# Side-chain replacements in a minibinder against a bacterial lactonohydrolase

The starting design was a 73-residue minibinder with four strands and two helices, and it met its target, a bacterial lactonohydrolase, mainly through the helices. All structures and binding outcomes here were computed, not measured.

Target sequence: MPTSPPTVSATPMTWSSRRTGRPTSASSASTSWAGPITSSPMSSRQHRRHLGVVASGLSFPNGMVITPDGKTLIVNELFGNKITAFDIGADGKLANKRDFANFGEIGDEPDVAKRIEAATIVPDGLALDAEGAVWIANTVNQNATRIAEGGQILDTVDTAPEGIFAVALGGDDGKTLFLCAAPDWDEGARSKAREGRMLATTVAVPHAGRP

Starting binder: MYRKKIVGRNPARGFTLEVFPFPEDYLRIIITWPDGSVDEFDVSSAEELVWELQDRGLSPARVVAAIKRGLKQ

This is the structural model for those sequences.
């Protein structure tokens, strides 16, 4: 009996993995995370969690942060070669989609290998600082990169030969940049006994906090 | 021409990853798991690639970065 795999944690040998080898997908990567929906008939007025789409047309949204004033959402687009910003309305809806930073348009390249090749950045973890710049885990280039709105690269922290996949700002003064690191993906490396490590360094601009 | 074998390693989950571009604008992905079992699938879009990786509990960003590094060589 064929079963559709769940979104996460599906078994590797599901029906859908065999049937989707060649489909043409025209849909954009739209992320509307769905938590468990609980519906309960209660004795009187009930408030239930509602899940709705608040934005679409993103190329596989990934890490995100919200500015301290609660009014701006900043999100990585894995296959968009960019970081996107939205205004957050009082009702929680998103508006005014715009580039936070754009590193080159990829377009609708149908060849998946060429689309991957055209991406100059593959952003992972994201952290916001007090000047409105973002640190990203720049996994392809084995560094953390500090990027201003508009795309200017303001700083880098070289982590080679280790790749990083998450960043955070913290510490008492908010100026400690923490990085999740692992050895790079390389044939012949000491891959059998790999250890993830936490790296840290001091940076000039602290974490974005409450005003 | 893309003939790169890309080896991904996670010590807790250990696997190898091979990527083969095909003439009809798709990739064949082969994953060899630590127990020796093999998954093989084809993808014709970035969205399919991400979905197949997530279905298997693999990080799309890290795998795409590894593929991209392998394509540069």
């Amino acid at each position: 009996m064929p079963t559709s795999p769940p979104t996460v944690s599906a078994t590797p040998m599901t029906w859908s993995s065999r049937r989707t080898g060649r489909p043409t997908s025209a849909s954009s990567a739209s992320t509307s995370w769905a938590g468990p929906i609980t519906s309960s008939p209660m004795s009187s007025r009930q408030h239930r969690r509602h899940l709705g789409v608040v934005a679409s047309g993103l190329s596989f949204p990934n890490g995100m942060v919200i500015t301290p004033d609660g009014k701006t959402l900043i999100v990585n687009e894995l296959f968009g070669n960019k970081i996107t910003a939205f205004d957050i309305g009082a009702d929680g809806k998103l508006a005014n989609k715009r580039d936070f930073a754009n590193f080159g348009e990829i377009g609708d390249e149908p060849d998946v290998a060429k689309r991957i090749e055209a991406a100059t950045i593959v952003p992972d973890g994201l952290a916001l600082d007090a000047e409105g710049a973002v640190w990203i885990a720049n996994t392809v280039n084995q560094n953390a990169t500090r990027i201003a709105e508009g795309g200017q690269i303001l700083d880098t922290v070289d982590t080679a030969p280790e790749g990083i996949f998450a960043v955070a700002l913290g510490g008492d003064d908010g100026k400690t940049l923490f990085l999740c690191a692992a050895p790079d993906w390389d044939e012949g490396a000491r891959s059998k006994a790999r250890e993830g490590r936490m790296l840290a360094t001091t940076v000039a601009v602290p974490h974005a906090g409450r005003p | 021409m893309y003939r790169k074998k890309i080896v991904g390693r996670n010590p807790a989950r250990g696997f190898t990853l091979e990527v083969f571009p095909f003439p009809e604008d798709y990739l064949r992905i082969i994953i060899t798991w630590p127990d020796g079992s093999v998954d093989e699938f084809d993808v014709s879009s970035a969205e399919e690639l991400v979905w197949e990786l997530q279905d298997r509990g693999l990080s799309p960003a890290r795998v795409v970065a590894a593929i991209k590094r392998g394509l540069k060589q």

Helix 1 lay against target F60 and F79, with binder E47 salt-bridged to target R115. Helix 2 covered target I116, T139 and V140, while its K68 hydrogen-bonded to the target backbone and its R69 paired with target D184. Binder F15, R62 and A66 gathered around target W185.

## 1. D39→M + S44→T + A61→M

The affinity of D39→M + S44→T + A61→M was predicted to fall below that of the start. Binder A61 had packed against target D124, whereas the other two had little or no contact. Methionine may have crowded that spot, but the variant could not be placed reliably.

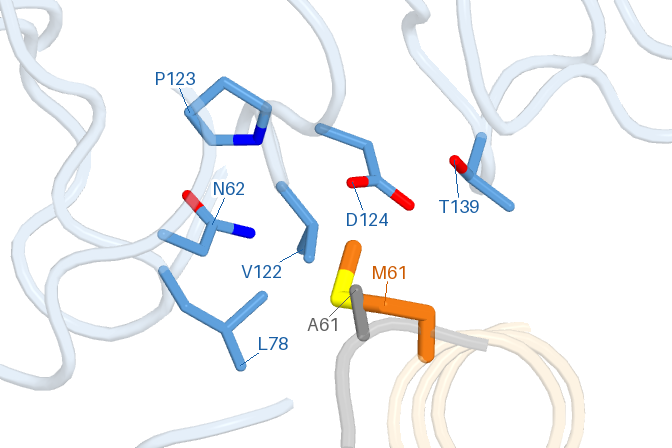
A61→M, with the old side chain gray, the new one orange, and target residues including L78, D124 and T139 blue. In every panel, a dashed line is a polar contact in that particular model; the text counts only contacts that most of the models share.

## 2. Y2→K

Benchmarked against the start, Y2→K ranked about equally for predicted binding. Neither side chain held a steady contact, which probably explains the tolerance. The binder shifted, bringing its W51 against target R19, but the replacement was not kept.

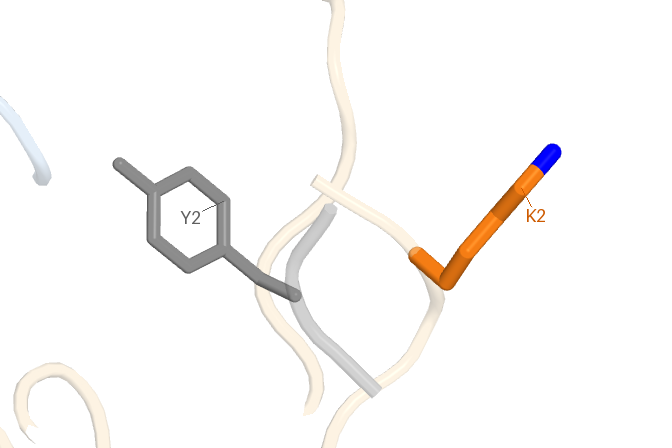
Y2→K, with the old binder laid onto the new pose and no target residue near enough to draw.

## 3. F41→R + A65→L

On this prediction, F41→R + A65→L would make binding weaker than the start's. No dependable pose emerged. Leucine may have been too large where binder A65 had rested on target T139 and V140, or losing F41, which had no steady target contact, may have disturbed the binder's fold.

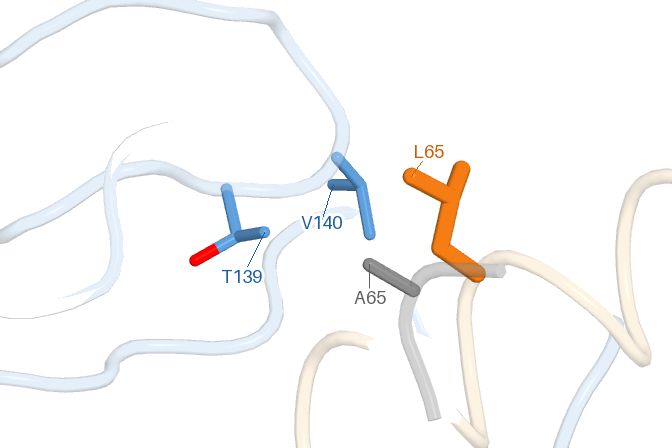
A65→L beside target T139 and V140.

## 4. E48→D

By the model's reckoning, E48→D was about as good a binder as the start, which stayed in place. Binder E48 had only grazed target R22, so the shorter aspartate apparently gave up little in losing that contact.

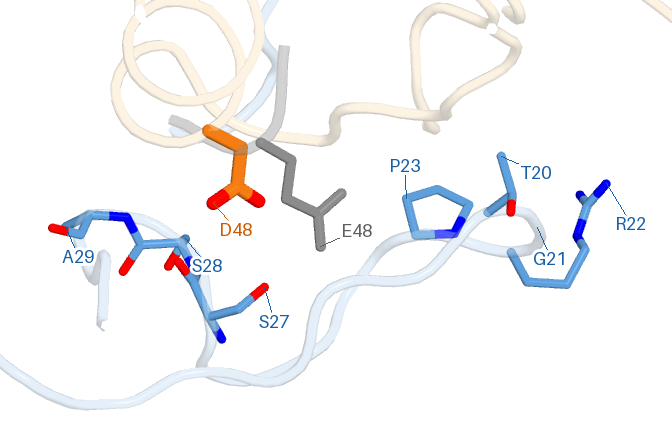
E48→D near target G21, R22 and P23.

## 5. L17→M + V50→G

The predicted affinity of L17→M + V50→G rose far above the start's, making this the best design so far. Binder M17 packed on target W185, where leucine had made no steady contact. G50 only brushed target F60 and F79, against which valine had packed.

The binder resettled: its E47 gained a hydrogen bond to target S59 and its A61 reached target T139, while its R69 lost a hydrogen bond to that threonine's backbone. Removing valine may have let helix 1 seat better, though the flexible methionine could also account for the gain.

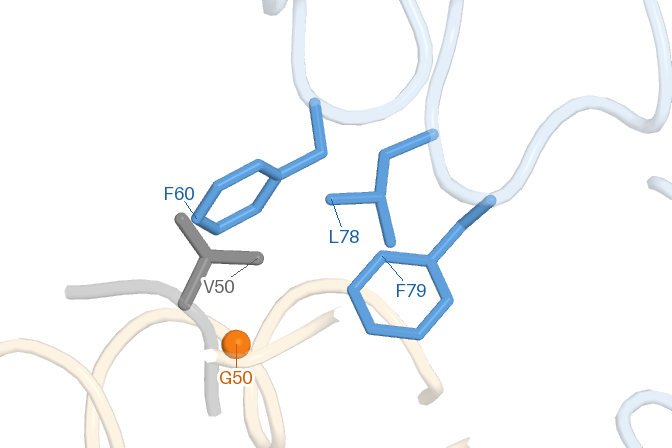
V50→G facing target F60, L78 and F79.

## 6. D55→L

Compared with the best design so far, D55→L ranked about level for computed binding and was not kept. A faint contact with target R22 disappeared and binder Q54 settled on target F60, with no evident net benefit.

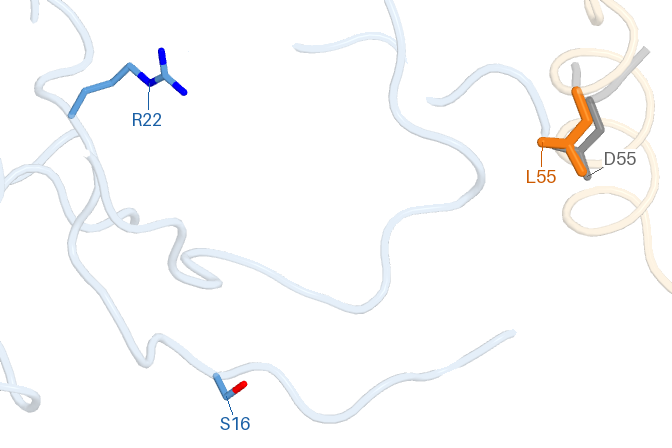
D55→L near target S16 and R22.

## 7. R9→V + V63→L + K68→W

As predicted here, R9→V + V63→L + K68→W would make binding far weaker. Binder R9 and V63 had only skimmed target W185, but K68 had hydrogen-bonded to the backbone of target I116, E117 and A119. Tryptophan cannot engage several carbonyls as a lysine amine can, making it the main suspect, although it was not tested alone and the new pose was uncertain.

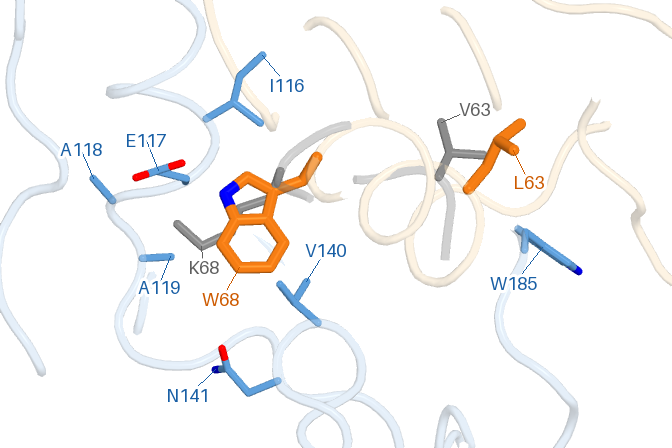
K68→W and V63→L with target residues including I116, E117, A119 and W185.

## 8. D39→W + D55→Q + A61→G

The model judged D39→W + D55→Q + A61→G a weaker binder than the best design so far. Binder W39 just reached target P2, and Q55 made no steady contact. G61 traded alanine's packing on target D124 and T139 for glancing contacts. Losing that methyl group, along with alanine's helical preference, plausibly contributed.

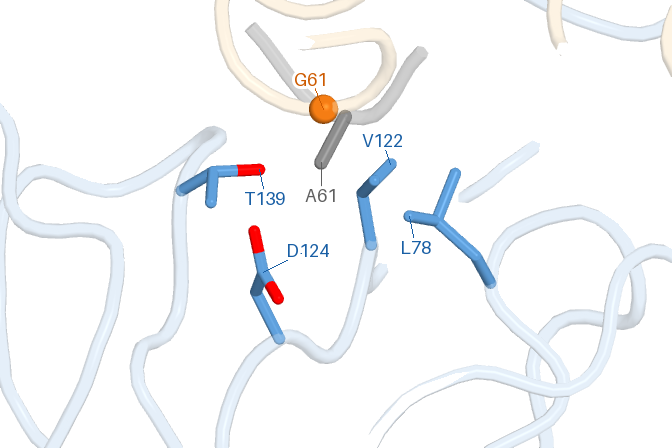
A61→G among target L78, V122, D124 and T139.

## 9. N10→D + R62→P

The modelled affinity of N10→D + R62→P stayed about level with the best design so far, and the pair was not kept. Binder D10 packed on target W185, which asparagine had only brushed, while P62 lost arginine's packing on target F165. Binder P11 also gained contacts with target P183 and D184, so gains may have offset losses.

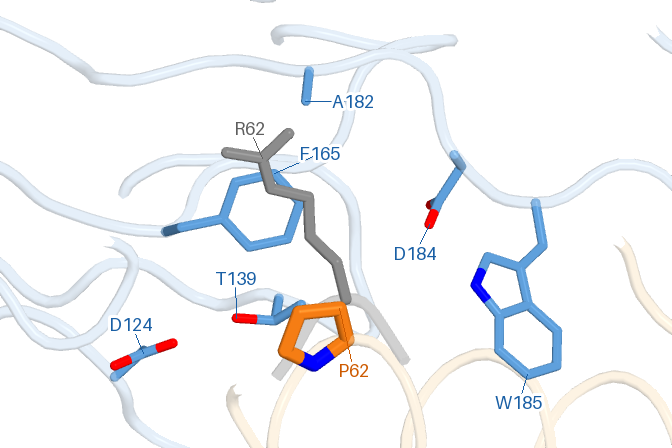
R62→P near target T139, F165, D184 and W185.

## 10. M17→L + R56→P + R62→D

Against the best design so far, M17→L + R56→P + R62→D ranked far lower for predicted binding. Binder M17 had packed on target W185, and R62 on target F165. With no trustworthy pose, several causes remained possible: losing those contacts, distorting helix 1 with proline, or placing aspartate near the like charge of target D184.

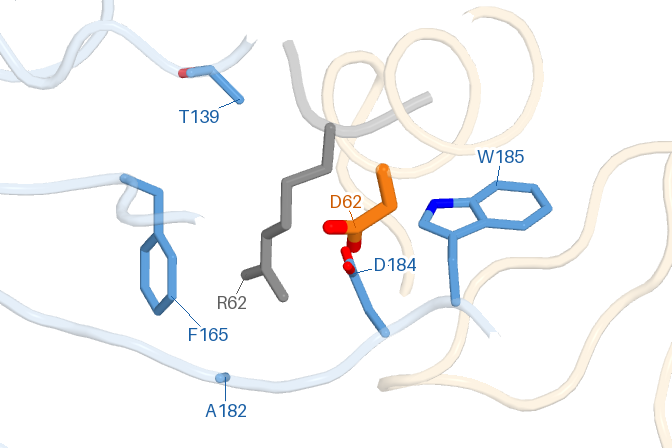
R62→D, laid onto the earlier design's pose, near target F165, D184 and W185.

## 11. P23→S

On this prediction, P23→S would make binding stronger, and it was carried forward. Binder S23 lightly touched target D111, where proline had made no steady contact. The pose shifted, bringing binder M1 onto target E117 and binder R62 onto target T139, while binder L27 left target A113. A freer loop may have mattered more than serine's own contact.

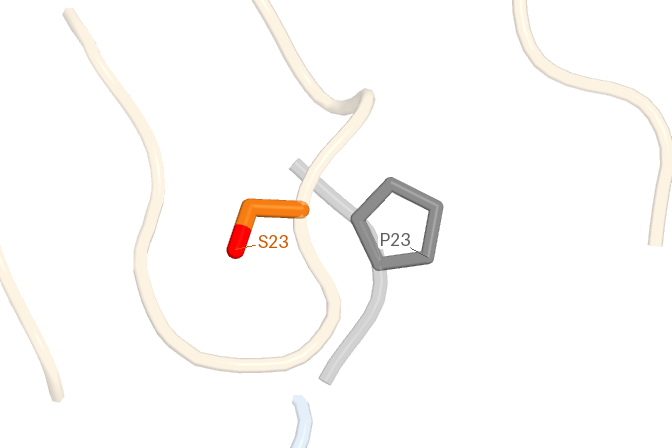
P23→S, with the old binder superimposed on the new pose and no target residue within drawing range.

## 12. M1→H + S45→I + G50→I

By the model's reckoning, M1→H + S45→I + G50→I bound far more weakly than the best design so far. Binder M1 had packed on target K114 and E117, and S45 had grazed target V112. Branched bulk at position 50 may have crowded target F60 and F79, consistent with variant 5, but no reliable pose was available to check.

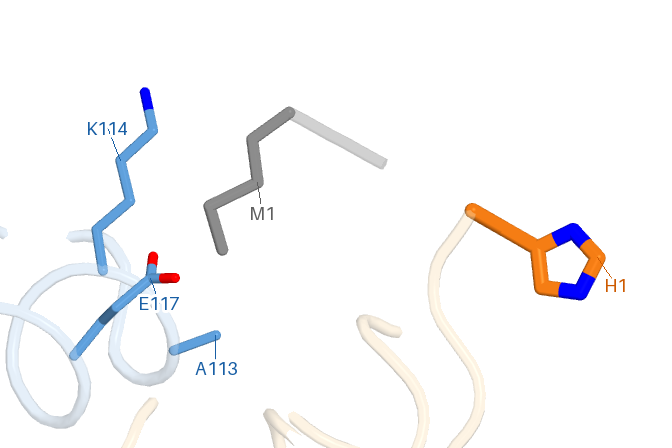
M1→H, laid onto the earlier design's pose, beside target A113, K114 and E117.

## 13. R9→I

The expected affinity of R9→I sank below that of the best design so far. Binder R9 had made a backbone-to-backbone hydrogen bond with target D186, which isoleucine merely brushed. Binder R3 also lost its salt bridge to target D111. The branched side chain may have nudged the strand out of alignment.

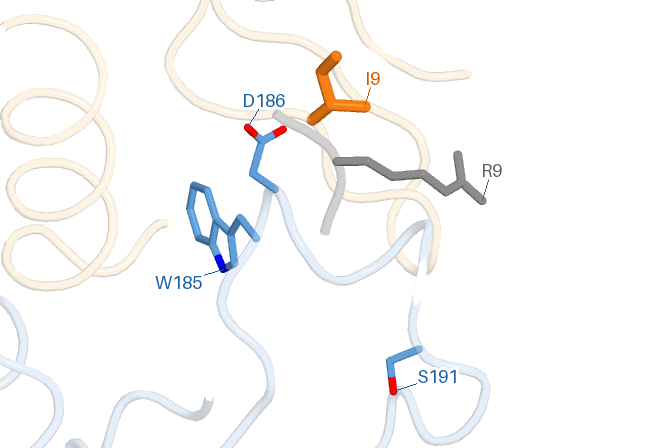
R9→I near target W185, D186 and S191.

## 14. Q54→W

Benchmarked against the best design so far, Q54→W ranked lower for predicted binding. Both side chains only skimmed target F60, but binder P60, R62 and L71 lost their packing on target L78, T139 and I116, respectively. The larger ring apparently displaced the binder without adding useful contact.

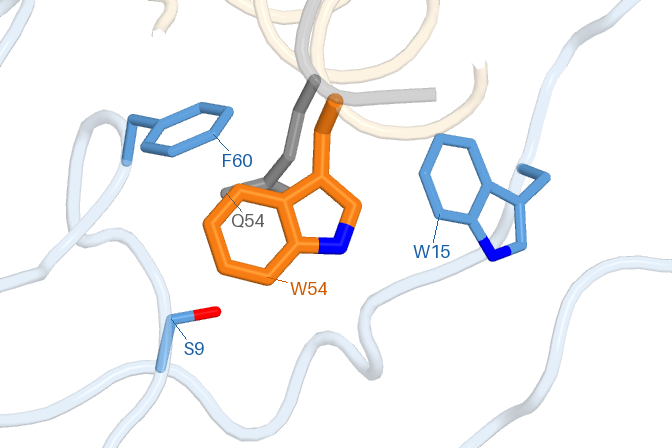
Q54→W near target S9, W15 and F60.

## 15. R62→A + R69→H

As computed, R62→A + R69→H would make binding far weaker. In the best design so far, both binder arginines formed salt bridges with target D184, and R62 also packed on target T139 and F165. A62 made only glancing contacts and H69 no steady ones. Removing both positive partners of that aspartate was a likely cause, though their shares could not be separated.

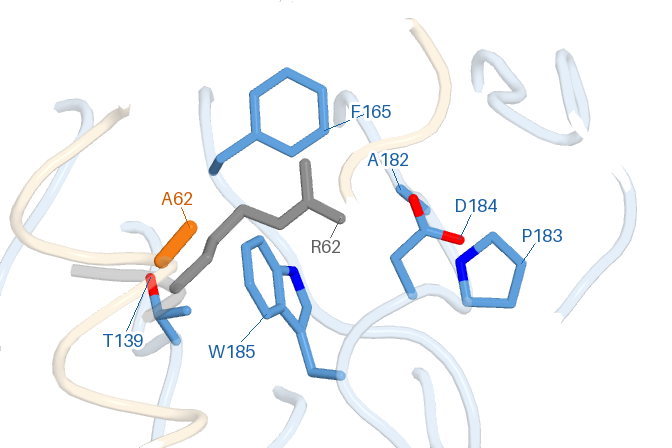
R62→A with target residues including T139, F165, P183 and D184.

## 16. G8→L + N10→D + D25→G

The model rated G8→L + N10→D + D25→G a stronger binder than the best design so far, and all three were kept. Binder L8, like glycine, made only light contact. D10 packed on and hydrogen-bonded to target W185, whose indole can donate to a carboxylate. G25 gained a backbone hydrogen bond with target V112, perhaps through glycine's flexibility.

Binder R3 switched its salt bridge from target D111 to E117, and binder R62 gained packing on target W185 as M17 lost it. N10→D had also appeared in the level variant 9, so it could not be credited alone.

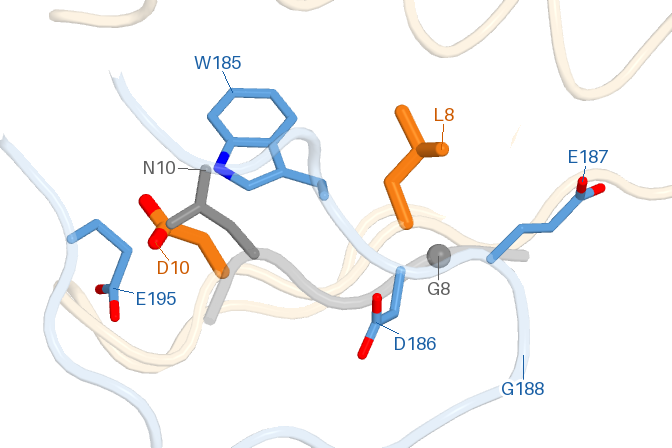
N10→D and G8→L beside target W185, D186 and E187.

## The final design and what the target favors

Variant 16 was the best overall, with a confidently modelled interface and predicted binding far above the start's. It carried G8→L + N10→D + L17→M + P23→S + D25→G + V50→G.

Final binder: MYRKKIVLRDPARGFTMEVFPFSEGYLRIIITWPDGSVDEFDVSSAEELGWELQDRGLSPARVVAAIKRGLKQ

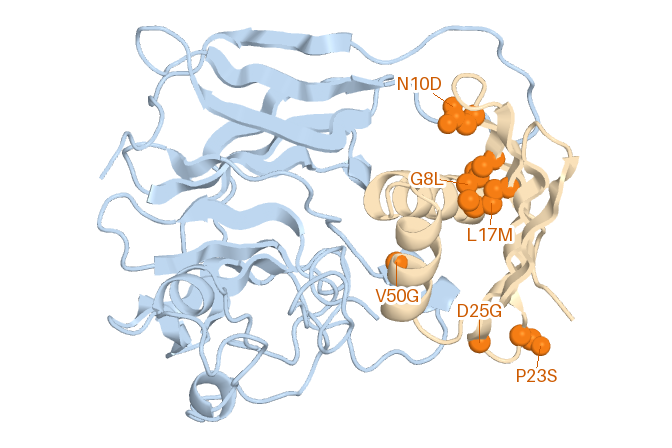
The final complex, with the target pale blue, the binder pale orange and side chains that differ from the start as orange spheres.

The predictions favored an interface built on binder helix 2: alanines at 61 and 65 against target T139, hydrophobic V64 and I67 against target I116, and lysine at 68 to engage the target backbone. Complementary charges surrounded it, with binder R3, E47 and R69 meeting target E117, R115 and D184, respectively. Target W185 took packing from binder F15, R62 and V63, and a hydrogen bond from D10.

The favored binder also had small residues at 23, 25 and 50, although only S23 was tested alone. The predictions argued against isoleucine at 9 and tryptophan at 54. Less directly, the combined variants warned against bulk at 50, 61 or 65, glycine at 61, replacing K68, or removing R62 and R69 together.